The target was a bacterial four-helix bundle protein, and the binder was a nanobody. The site lay across the bundle's helices and the loop at the end of its chain.

The target sequence: MKEESIIQKKSFAFAIEIYHLSKQLVAKKQFSIADQILRSGTSIGANVEEGHGGHSLKEFSLRISTAYKEAGETRYWLKLLMATGSLSEDQAGKLRTLSLEP

The starting nanobody: QVQLQESGGGLVQPGGSLRLSCTASESNIRINLMGWYRQISGKERELVARIVYLFGAPDYSDSVKGRFTITRDNTKNTVYLQMNSLKRGDTAVYYCNAHIDYRDNFYDIWGQGTQVTVSS

Backbone model:
């Protein structure tokens, strides 16, 4: 059985935290931003997985580039949630620890 | 015009160590992916080690796990490949590769290659 890479593990851990955040936003009836951040935040790991399924360096590089763009969008949503008081200090800390920082 | 400058390499005995370095020539770039591939004579290039900058996560081929370590220096757009416990099967030309964003354009860039020879 093939062992997961570090990038696969980190991107999946990040996706889990985004999922929990999205559910909290839904509970607060913030449906649109919940949907937006769930899509962008989980797309990071999805593209990592697609890159590992490919057989060429070019495919992997394209998937990582796409993951980077999704991370940028996700960072924007996180900044907005912090600025509007919709992101707790605990959640902010967990997401920073998982680090999407370029 | 971003270029990769490689250094390191050479001849070493089995069990020995070498350190490769690779630096991108421009300071105003965003590196998405940077690392090392190798080409054993007569074969296709294969992954050795790379860093996905998004997570700061290294990614290694199975053949080098535990023996090779890739690190980065973000202040100089440089990656290093520390190669320990070298084996004859590690003999190859090692190429630095970077995937970058520069001046709103997307580039996949290769170094010139550095010979590593493991022989007694």
């Amino acid at each position: 059985m093939k062992e997961e890479s570090i990038i696969q593990k980190k991107s999946f851990a990040f996706a889990i935290e985004i999922y929990h955040l999205s559910k909290q936003l839904v509970a607060k009836k913030q449906f649109s931003i919940a949907d937006q951040i769930l899509r962008s935040g989980t797309s990071i790991g999805a593209n990592v997985e697609e890159g590992h399924g490919g057989h060429s360096l070019k495919e992997f590089s394209l998937r990582i580039s796409t993951a980077y763009k999704e991370a940028g969008e996700t960072r924007y949503w996180l900044k907005l949630l912090m600025a509007t008081g919709s992101l707790s200090e605990d959640q902010a800390g967990k997401l920073r620890t998982l680090s999407l920082e370029p | 015009q971003v270029q990769l400058q490689e250094s390191g390499g050479g001849l070493v005995q089995p069990g020995g160590s070498l350190r490769l370095s690779c630096t991108a020539s421009e300071s105003n770039i965003r590196i998405n992916l940077m690392g090392w591939y190798r080409q054993i004579s007569g074969k296709e290039r294969e992954l050795v080690a790379r860093i996905v900058y998004l997570f700061g996560a290294p990614d290694y081929s199975d053949s080098v796990k535990g023996r090779f370590t890739i690190t980065r220096d973000n202040t100089k757009n440089t990656v290093y490949l520390q190669m320990n416990s070298l084996k004859r099967g590690d003999t190859a030309v090692y190429y630095c590769n970077a995937h970058i964003d520069y001046r709103d354009n997307f580039y996949d860039i290769w170094g010139q290659g550095t010979q590593v020879t493991v022989s007694s």

Numbering ran sequentially along each chain, rather than by an antibody scheme. All structures and effects on binding were computed, and none was tested by experiment.

At the start, the target's Leu57, Phe60, Ile64 and Tyr68 met the binder's framework and loops, while its Ile6, Ile7 and Lys10 met CDR2. Each variant was built on, and compared with, the best design so far, called the template.

We begin with L33I in CDR1, where the leucine rested on the target's Phe60. With this swap, the binder was predicted to hold the target about as firmly. Isoleucine kept Phe60 and also reached Ile64, suggesting that either of these equally sized hydrophobic side chains could serve. The template stayed as it was.

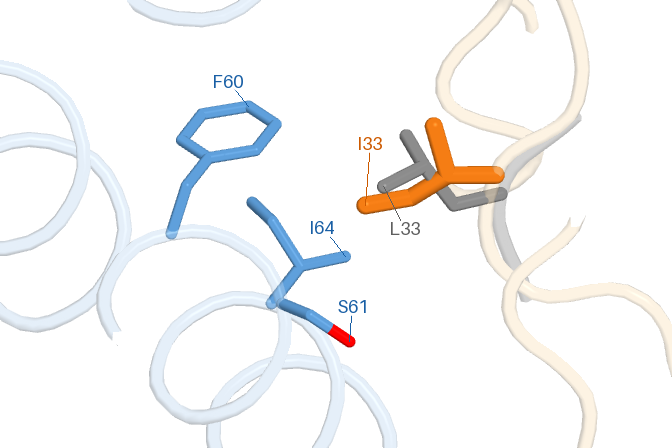
L33I beside the target's Phe60, Ser61 and Ile64, with the old side chain in gray, the new one in orange and target residues in blue. Dashes in these pictures mark polar contacts in a single prediction; some don't hold up in repeat predictions, and the text doesn't count them.

L54I changed a CDR2 leucine that lay against the target's Ala67, Tyr68, Ala71 and Leu100. Incorporating it was expected to reduce affinity sharply. No reliable binding pose emerged, and leucine stayed. Isoleucine branches closer to the backbone, so this spot may have been sensitive to shape as well as hydrophobicity.

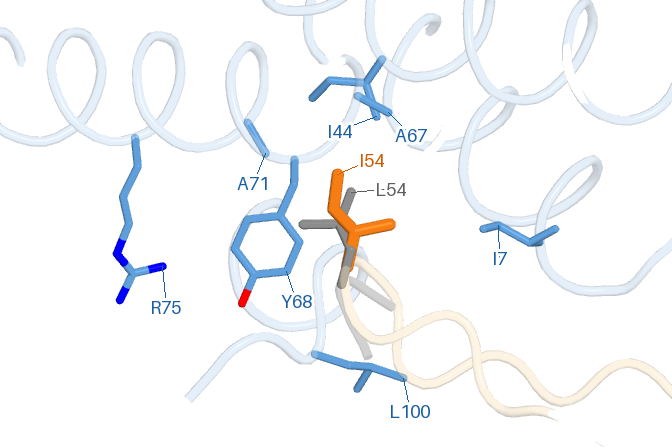
L54I among the target's Ala67, Tyr68, Ala71 and Leu100.

In CDR3, H99F replaced a histidine that touched the target's Ser61. Against the template, predicted binding was stronger. Phenylalanine spread across the target's Lys58, Ser61, Leu62 and Ser65. Elsewhere, the binder's Asn32 gained a hydrogen bond to the target's Ser65, its Asp101 a salt bridge with Lys69, and its Phe106 a contact with Leu62. The larger, less polar ring probably covered the helix better and settled its neighbors. This variant became the template.

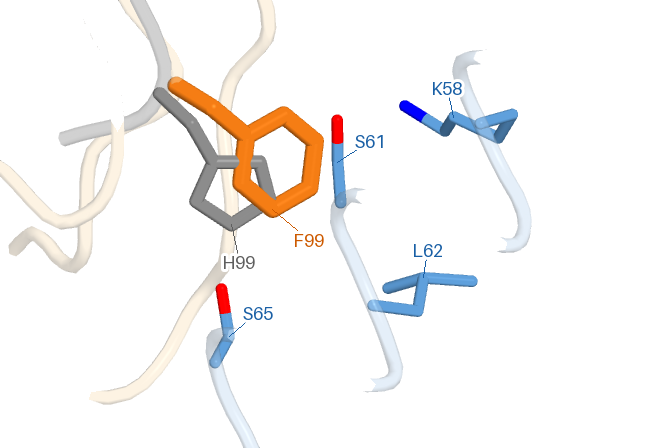
H99F with the target's Lys58, Ser61, Leu62 and Ser65.

L33A shortened the binder's Leu33, which now lay on the target's Phe60, Ser61 and Ile64. The result was predicted to be a much poorer binder, and was set aside. Its placement on the target was uncertain, perhaps because a lone methyl group could not fill the space leucine had occupied.

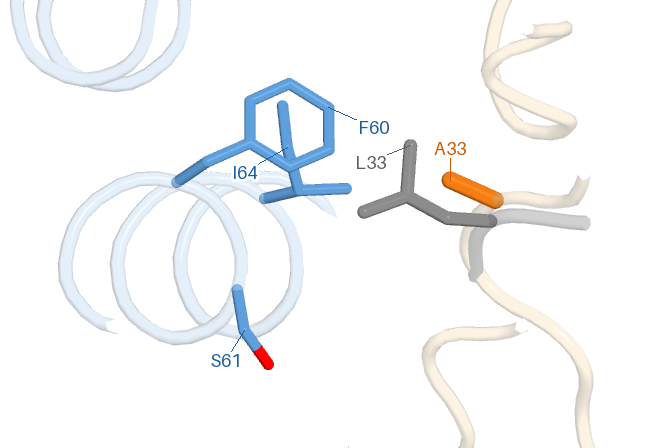
L33A facing the target's Phe60, Ser61 and Ile64.

The next variant combined N32L in CDR1 with V52T and G56S in CDR2. The binder's Asn32 had hydrogen-bonded to the target's Ser65 and leaned on Tyr68, its Val52 had contacted Ile7, Phe60 and Ile64, and its Gly56 had grazed Leu100. With these swaps, the modeled binder held the target less firmly, and none was kept. There was no dependable pose to inspect. Threonine's hydroxyl might have suited that hydrophobic patch poorly, but the three effects could not be separated.

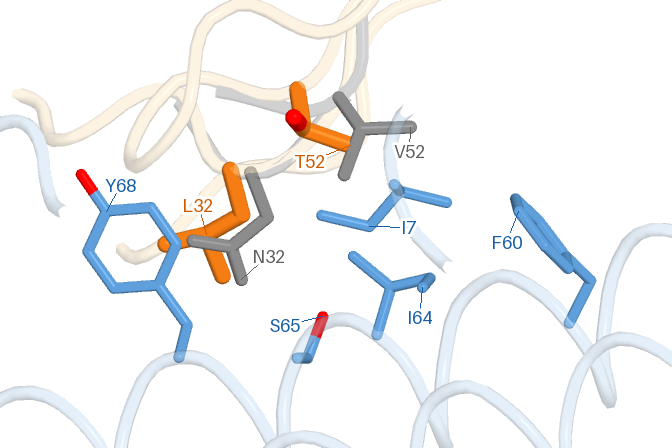
N32L and V52T, laid onto the template's pose, near the target's Ile7, Phe60, Ile64, Ser65 and Tyr68.

F99R put arginine in place of the binder's ring on the target's Lys58, Ser61, Leu62 and Ser65. This was predicted to cut affinity severely. The variant found no convincing fit, and phenylalanine remained. A flexible, positive side chain presumably made a poor cover for the target's Leu62 and an unwelcome neighbor for Lys58.

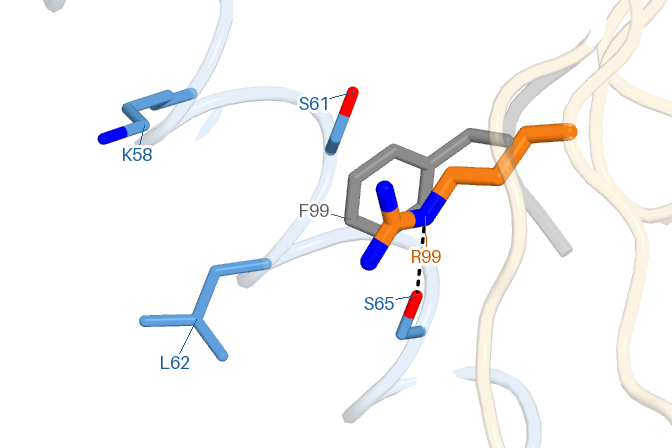
F99R near the target's Lys58, Ser61, Leu62 and Ser65.

Then came L54P, F55V and F106I together. The binder's Leu54 had touched the target's Ile7, Ala67 and Tyr68, and its Phe106, in CDR3, had touched Leu62, Ser65 and Lys69. Its Phe55, in CDR2, had nestled among the target's Ile7, Lys10, Ser11, Phe14, Ile44, Leu98 and Ser99, with a backbone hydrogen bond to Lys10. Relative to the template, computed binding was far weaker, and all three were dropped. The pose was unresolved. Losing two rings while constraining the loop with proline could have undone much of the packing, though no single swap could be blamed.

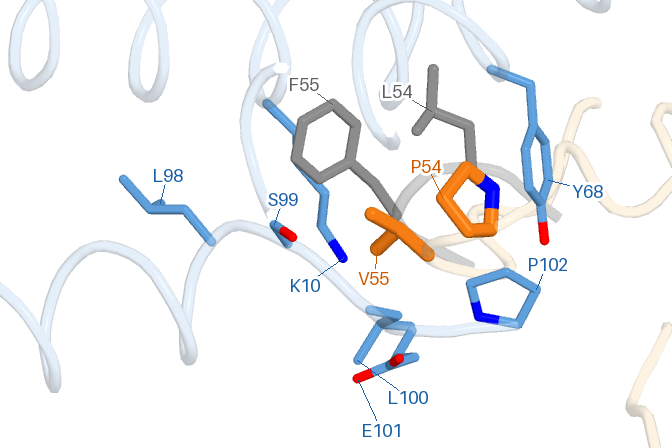
F55V and L54P, overlaid on the template's pose, near the target's Lys10, Tyr68 and Leu98 through Pro102.

V52I added one carbon to the binder's valine on the target's Ile7, Phe60 and Ile64. This made a likely better binder, by prediction, and the new template. Isoleucine kept Ile7 and Phe60 but lost Ile64, while the binder's Leu54 reached the target's Ile44. A subtle reseating of CDR2 may have helped, though the contacts alone did not explain the gain.

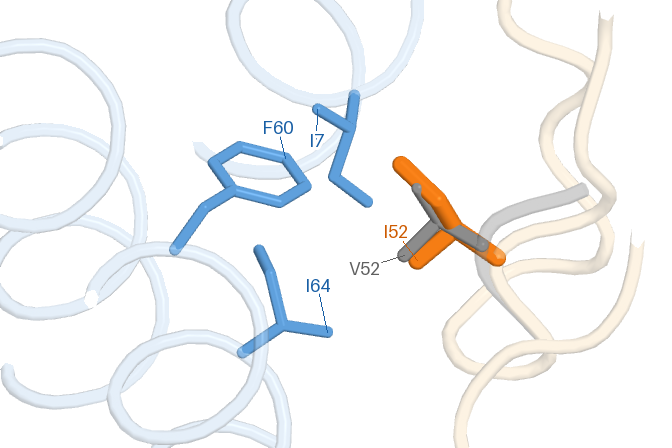
V52I beside the target's Ile7, Phe60 and Ile64.

L33A was then tried on this template, where the leucine still contacted the target's Phe60, Ser61 and Ile64. With alanine, the binder was predicted to hold the target much less firmly. Alanine retained only Phe60, and the binder's Asn32 lost its hydrogen bond and packing with the target's Ser65. New CDR2 contacts with the target's Ile64, Ala71 and Ser99 apparently could not compensate. Leucine stayed, its bulk seeming to support CDR1 as well as cover the helix.

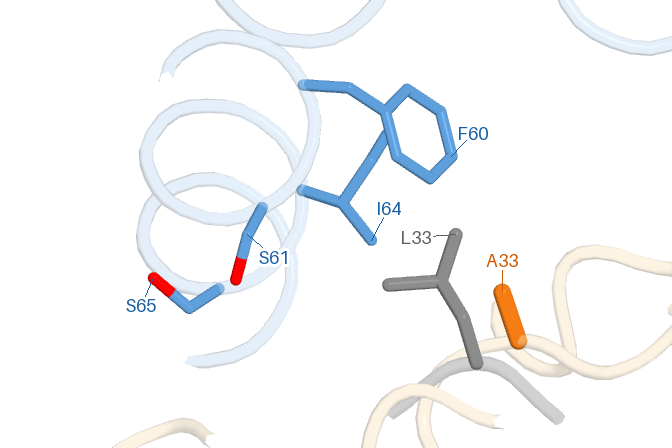
L33A with the target's Phe60, Ser61, Ile64 and Ser65.

N32T, L33T and R50I arrived together. The binder's Asn32 had engaged the target's Ser65 and Tyr68, its Leu33 had covered Phe60, Ser61 and Ile64, and its Arg50, in CDR2, had rested on Phe60. The combination was expected to lower affinity greatly and was discarded. The binder's Thr32 kept only the target's Tyr68, and its Thr33 only Ile64, while its Ile50 still touched Phe60. Thinner CDR1 coverage was a plausible cause, but the swap at position 50 could also have contributed.

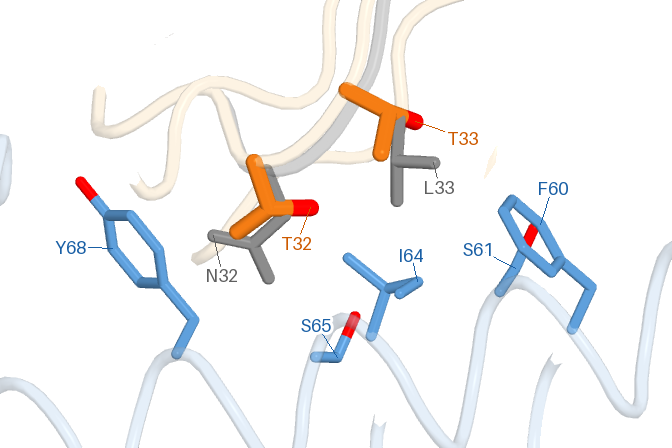
N32T and L33T near the target's Phe60, Ser61, Ile64, Ser65 and Tyr68.

R103S changed a CDR3 arginine that had no steady contact with the target. Compared with the template, predicted binding was about equivalent. Serine made no lasting contact either, so length and charge probably mattered little this far from the interface. The template was unchanged.

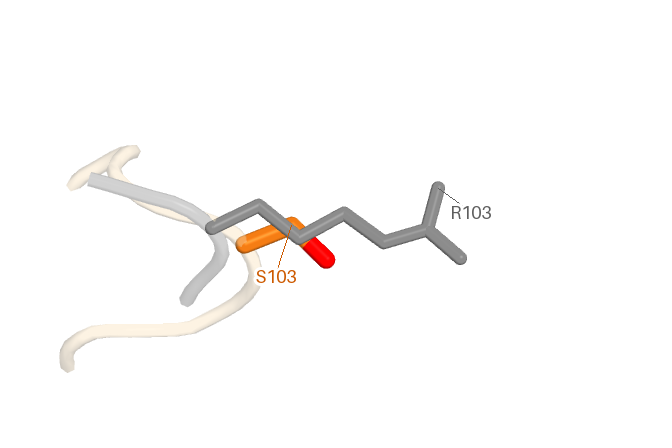
R103S, with no target residue close enough to be drawn.

R50Q altered only the binder's arginine on the target's Phe60. It gave what was predicted to be a far poorer binder, with no trustworthy pose, so arginine was retained. Arginine's flat, positive end can interact favorably with an aromatic ring, and the shorter, neutral glutamine may have been unable to do the same.

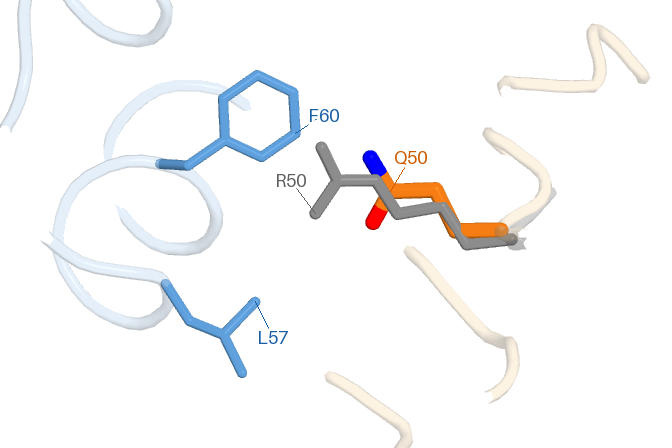
R50Q, placed on the template's pose, near the target's Leu57 and Phe60.

F106V removed the binder's ring from the target's Leu62, Ser65 and Lys69. With valine, the binder held the target less firmly in the prediction. Only the Leu62 contact survived, and the binder also lost Asn32's hydrogen bond to the target's Ser65, Phe99's contact with Leu62 and Leu54's with Ile44. Valine was probably too short to span this stretch of helix, and phenylalanine stayed.

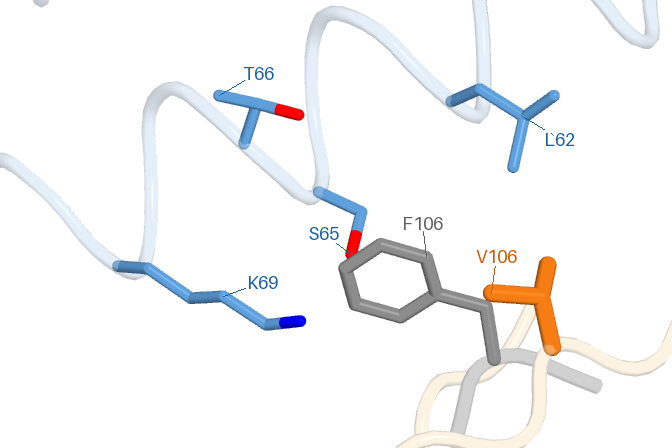
F106V beside the target's Leu62, Ser65, Thr66 and Lys69.

I52W enlarged the binder's isoleucine on the target's Ile7 and Phe60. Incorporating it was predicted to reduce affinity substantially. Tryptophan kept both and added the target's His52 and Ile64, but the pose shifted. The binder's Asn32 lost its packing on Ser65 and Tyr68, and its Leu33 left Ser61. The bulky ring seemed to pry CDR1 away, so extra local contacts came at a wider cost. Isoleucine remained.

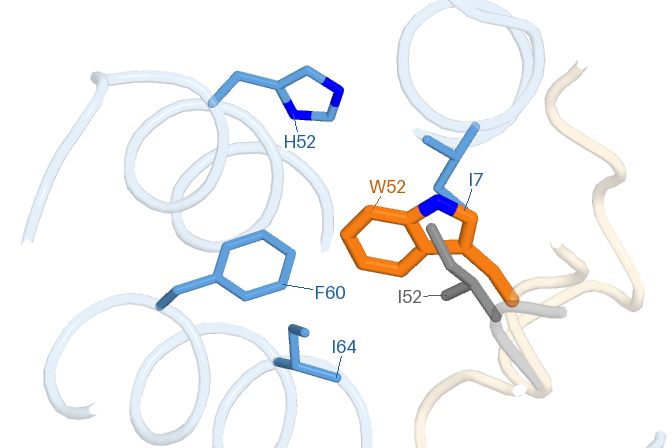
I52W among the target's Ile7, His52, Phe60 and Ile64.

Another variant joined I29V and N32L in CDR1 with G56N in CDR2. The binder's Ile29 and Gly56 had no steady target contacts, while its Asn32 hydrogen-bonded to the target's Ser65 and packed against Ser65 and Tyr68. Set against the template, computed binding was stronger, and all three were carried forward. The binder's Leu32 gave up the hydrogen bond but covered the target's Ile64, Ser65 and Tyr68. Its Val29 remained out of contact, and its Asn56 brushed Lys10.

The target's Tyr68 also changed partners, losing the binder's Arg30 and Tyr53 but gaining Phe106 and a hydrogen bond with Asp101. The binder's Arg30 no longer sat near the target's like-charged Lys69. Better hydrophobic coverage may have helped, but N32L had also appeared in an earlier variant predicted to bind less well, and it could not be credited alone.

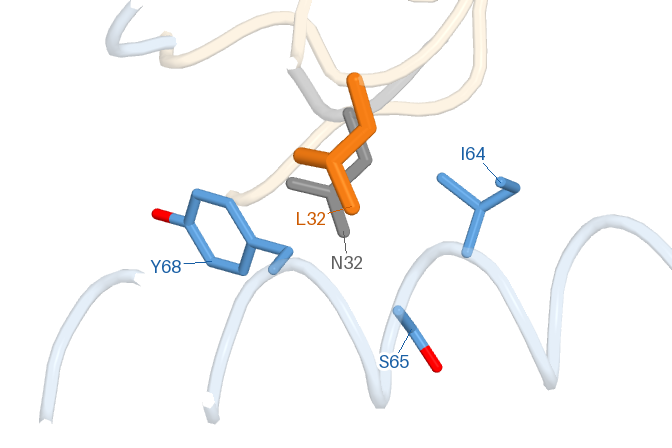
N32L against the target's Ile64, Ser65 and Tyr68.

F55R replaced the binder's ring in the pocket formed by the target's Ile7, Lys10, Ser11, Phe14, Ile44, Leu98 and Ser99. The prediction was for a much poorer binder than the template. No credible pose was found, and phenylalanine was kept. Burying a positive charge in a largely hydrophobic pocket beside a lysine was probably costly.

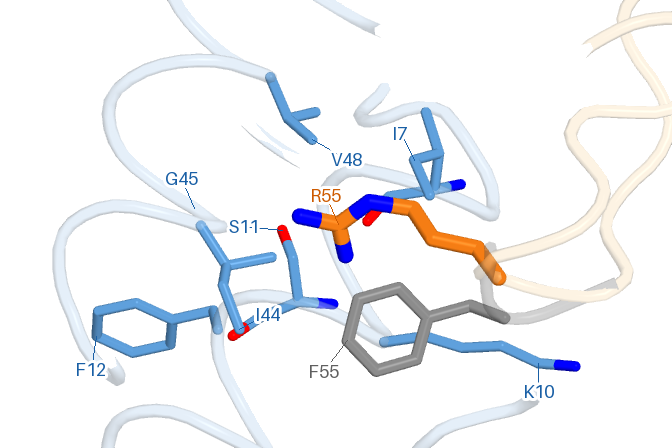
F55R, superimposed on the template's pose, near the target's Ile7, Lys10, Ser11 and Ile44.

The best design overall therefore carried I29V, N32L, V52I, G56N and H99F. It was predicted to bind far better than the starting nanobody, although confidence in its modeled interface was only moderate.

The final sequence: QVQLQESGGGLVQPGGSLRLSCTASESNVRILLMGWYRQISGKERELVARIIYLFNAPDYSDSVKGRFTITRDNTKNTVYLQMNSLKRGDTAVYYCNAFIDYRDNFYDIWGQGTQVTVSS

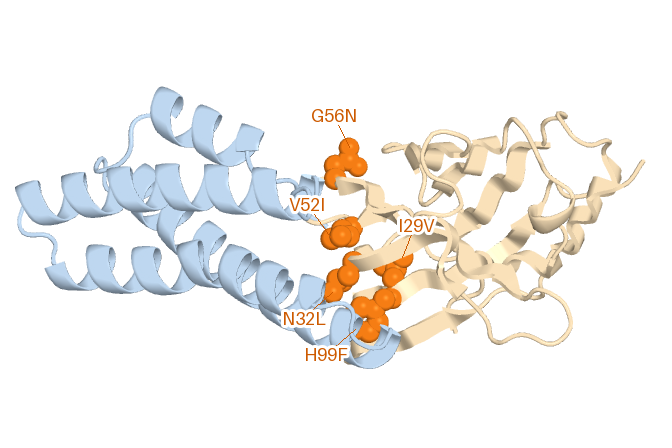
The whole final complex, with the target in pale blue, the binder in pale orange and side chains that differ from the start as orange spheres.

So what did this target want? The predictions favored well-fitted, mostly hydrophobic side chains. In CDR2, that meant phenylalanine at 55 for the pocket by the target's Phe14 and Ile44, leucine at 54, isoleucine at 52, and arginine at 50 against the target's Phe60. In CDR1, it meant leucine or isoleucine at 33, with leucine at 32 supported only in combination. In CDR3, it meant phenylalanines at 99 and 106 along the helix around the target's Ser65, while position 103 tolerated change. The binder's framework Tyr37 and Trp110, on the target's Leu57, were never varied.

The predictions argued against positive charge at binder positions 55 and 99, small side chains at 33 and 106, glutamine at 50, branching near the backbone at 54, and a side chain as large as tryptophan at 52.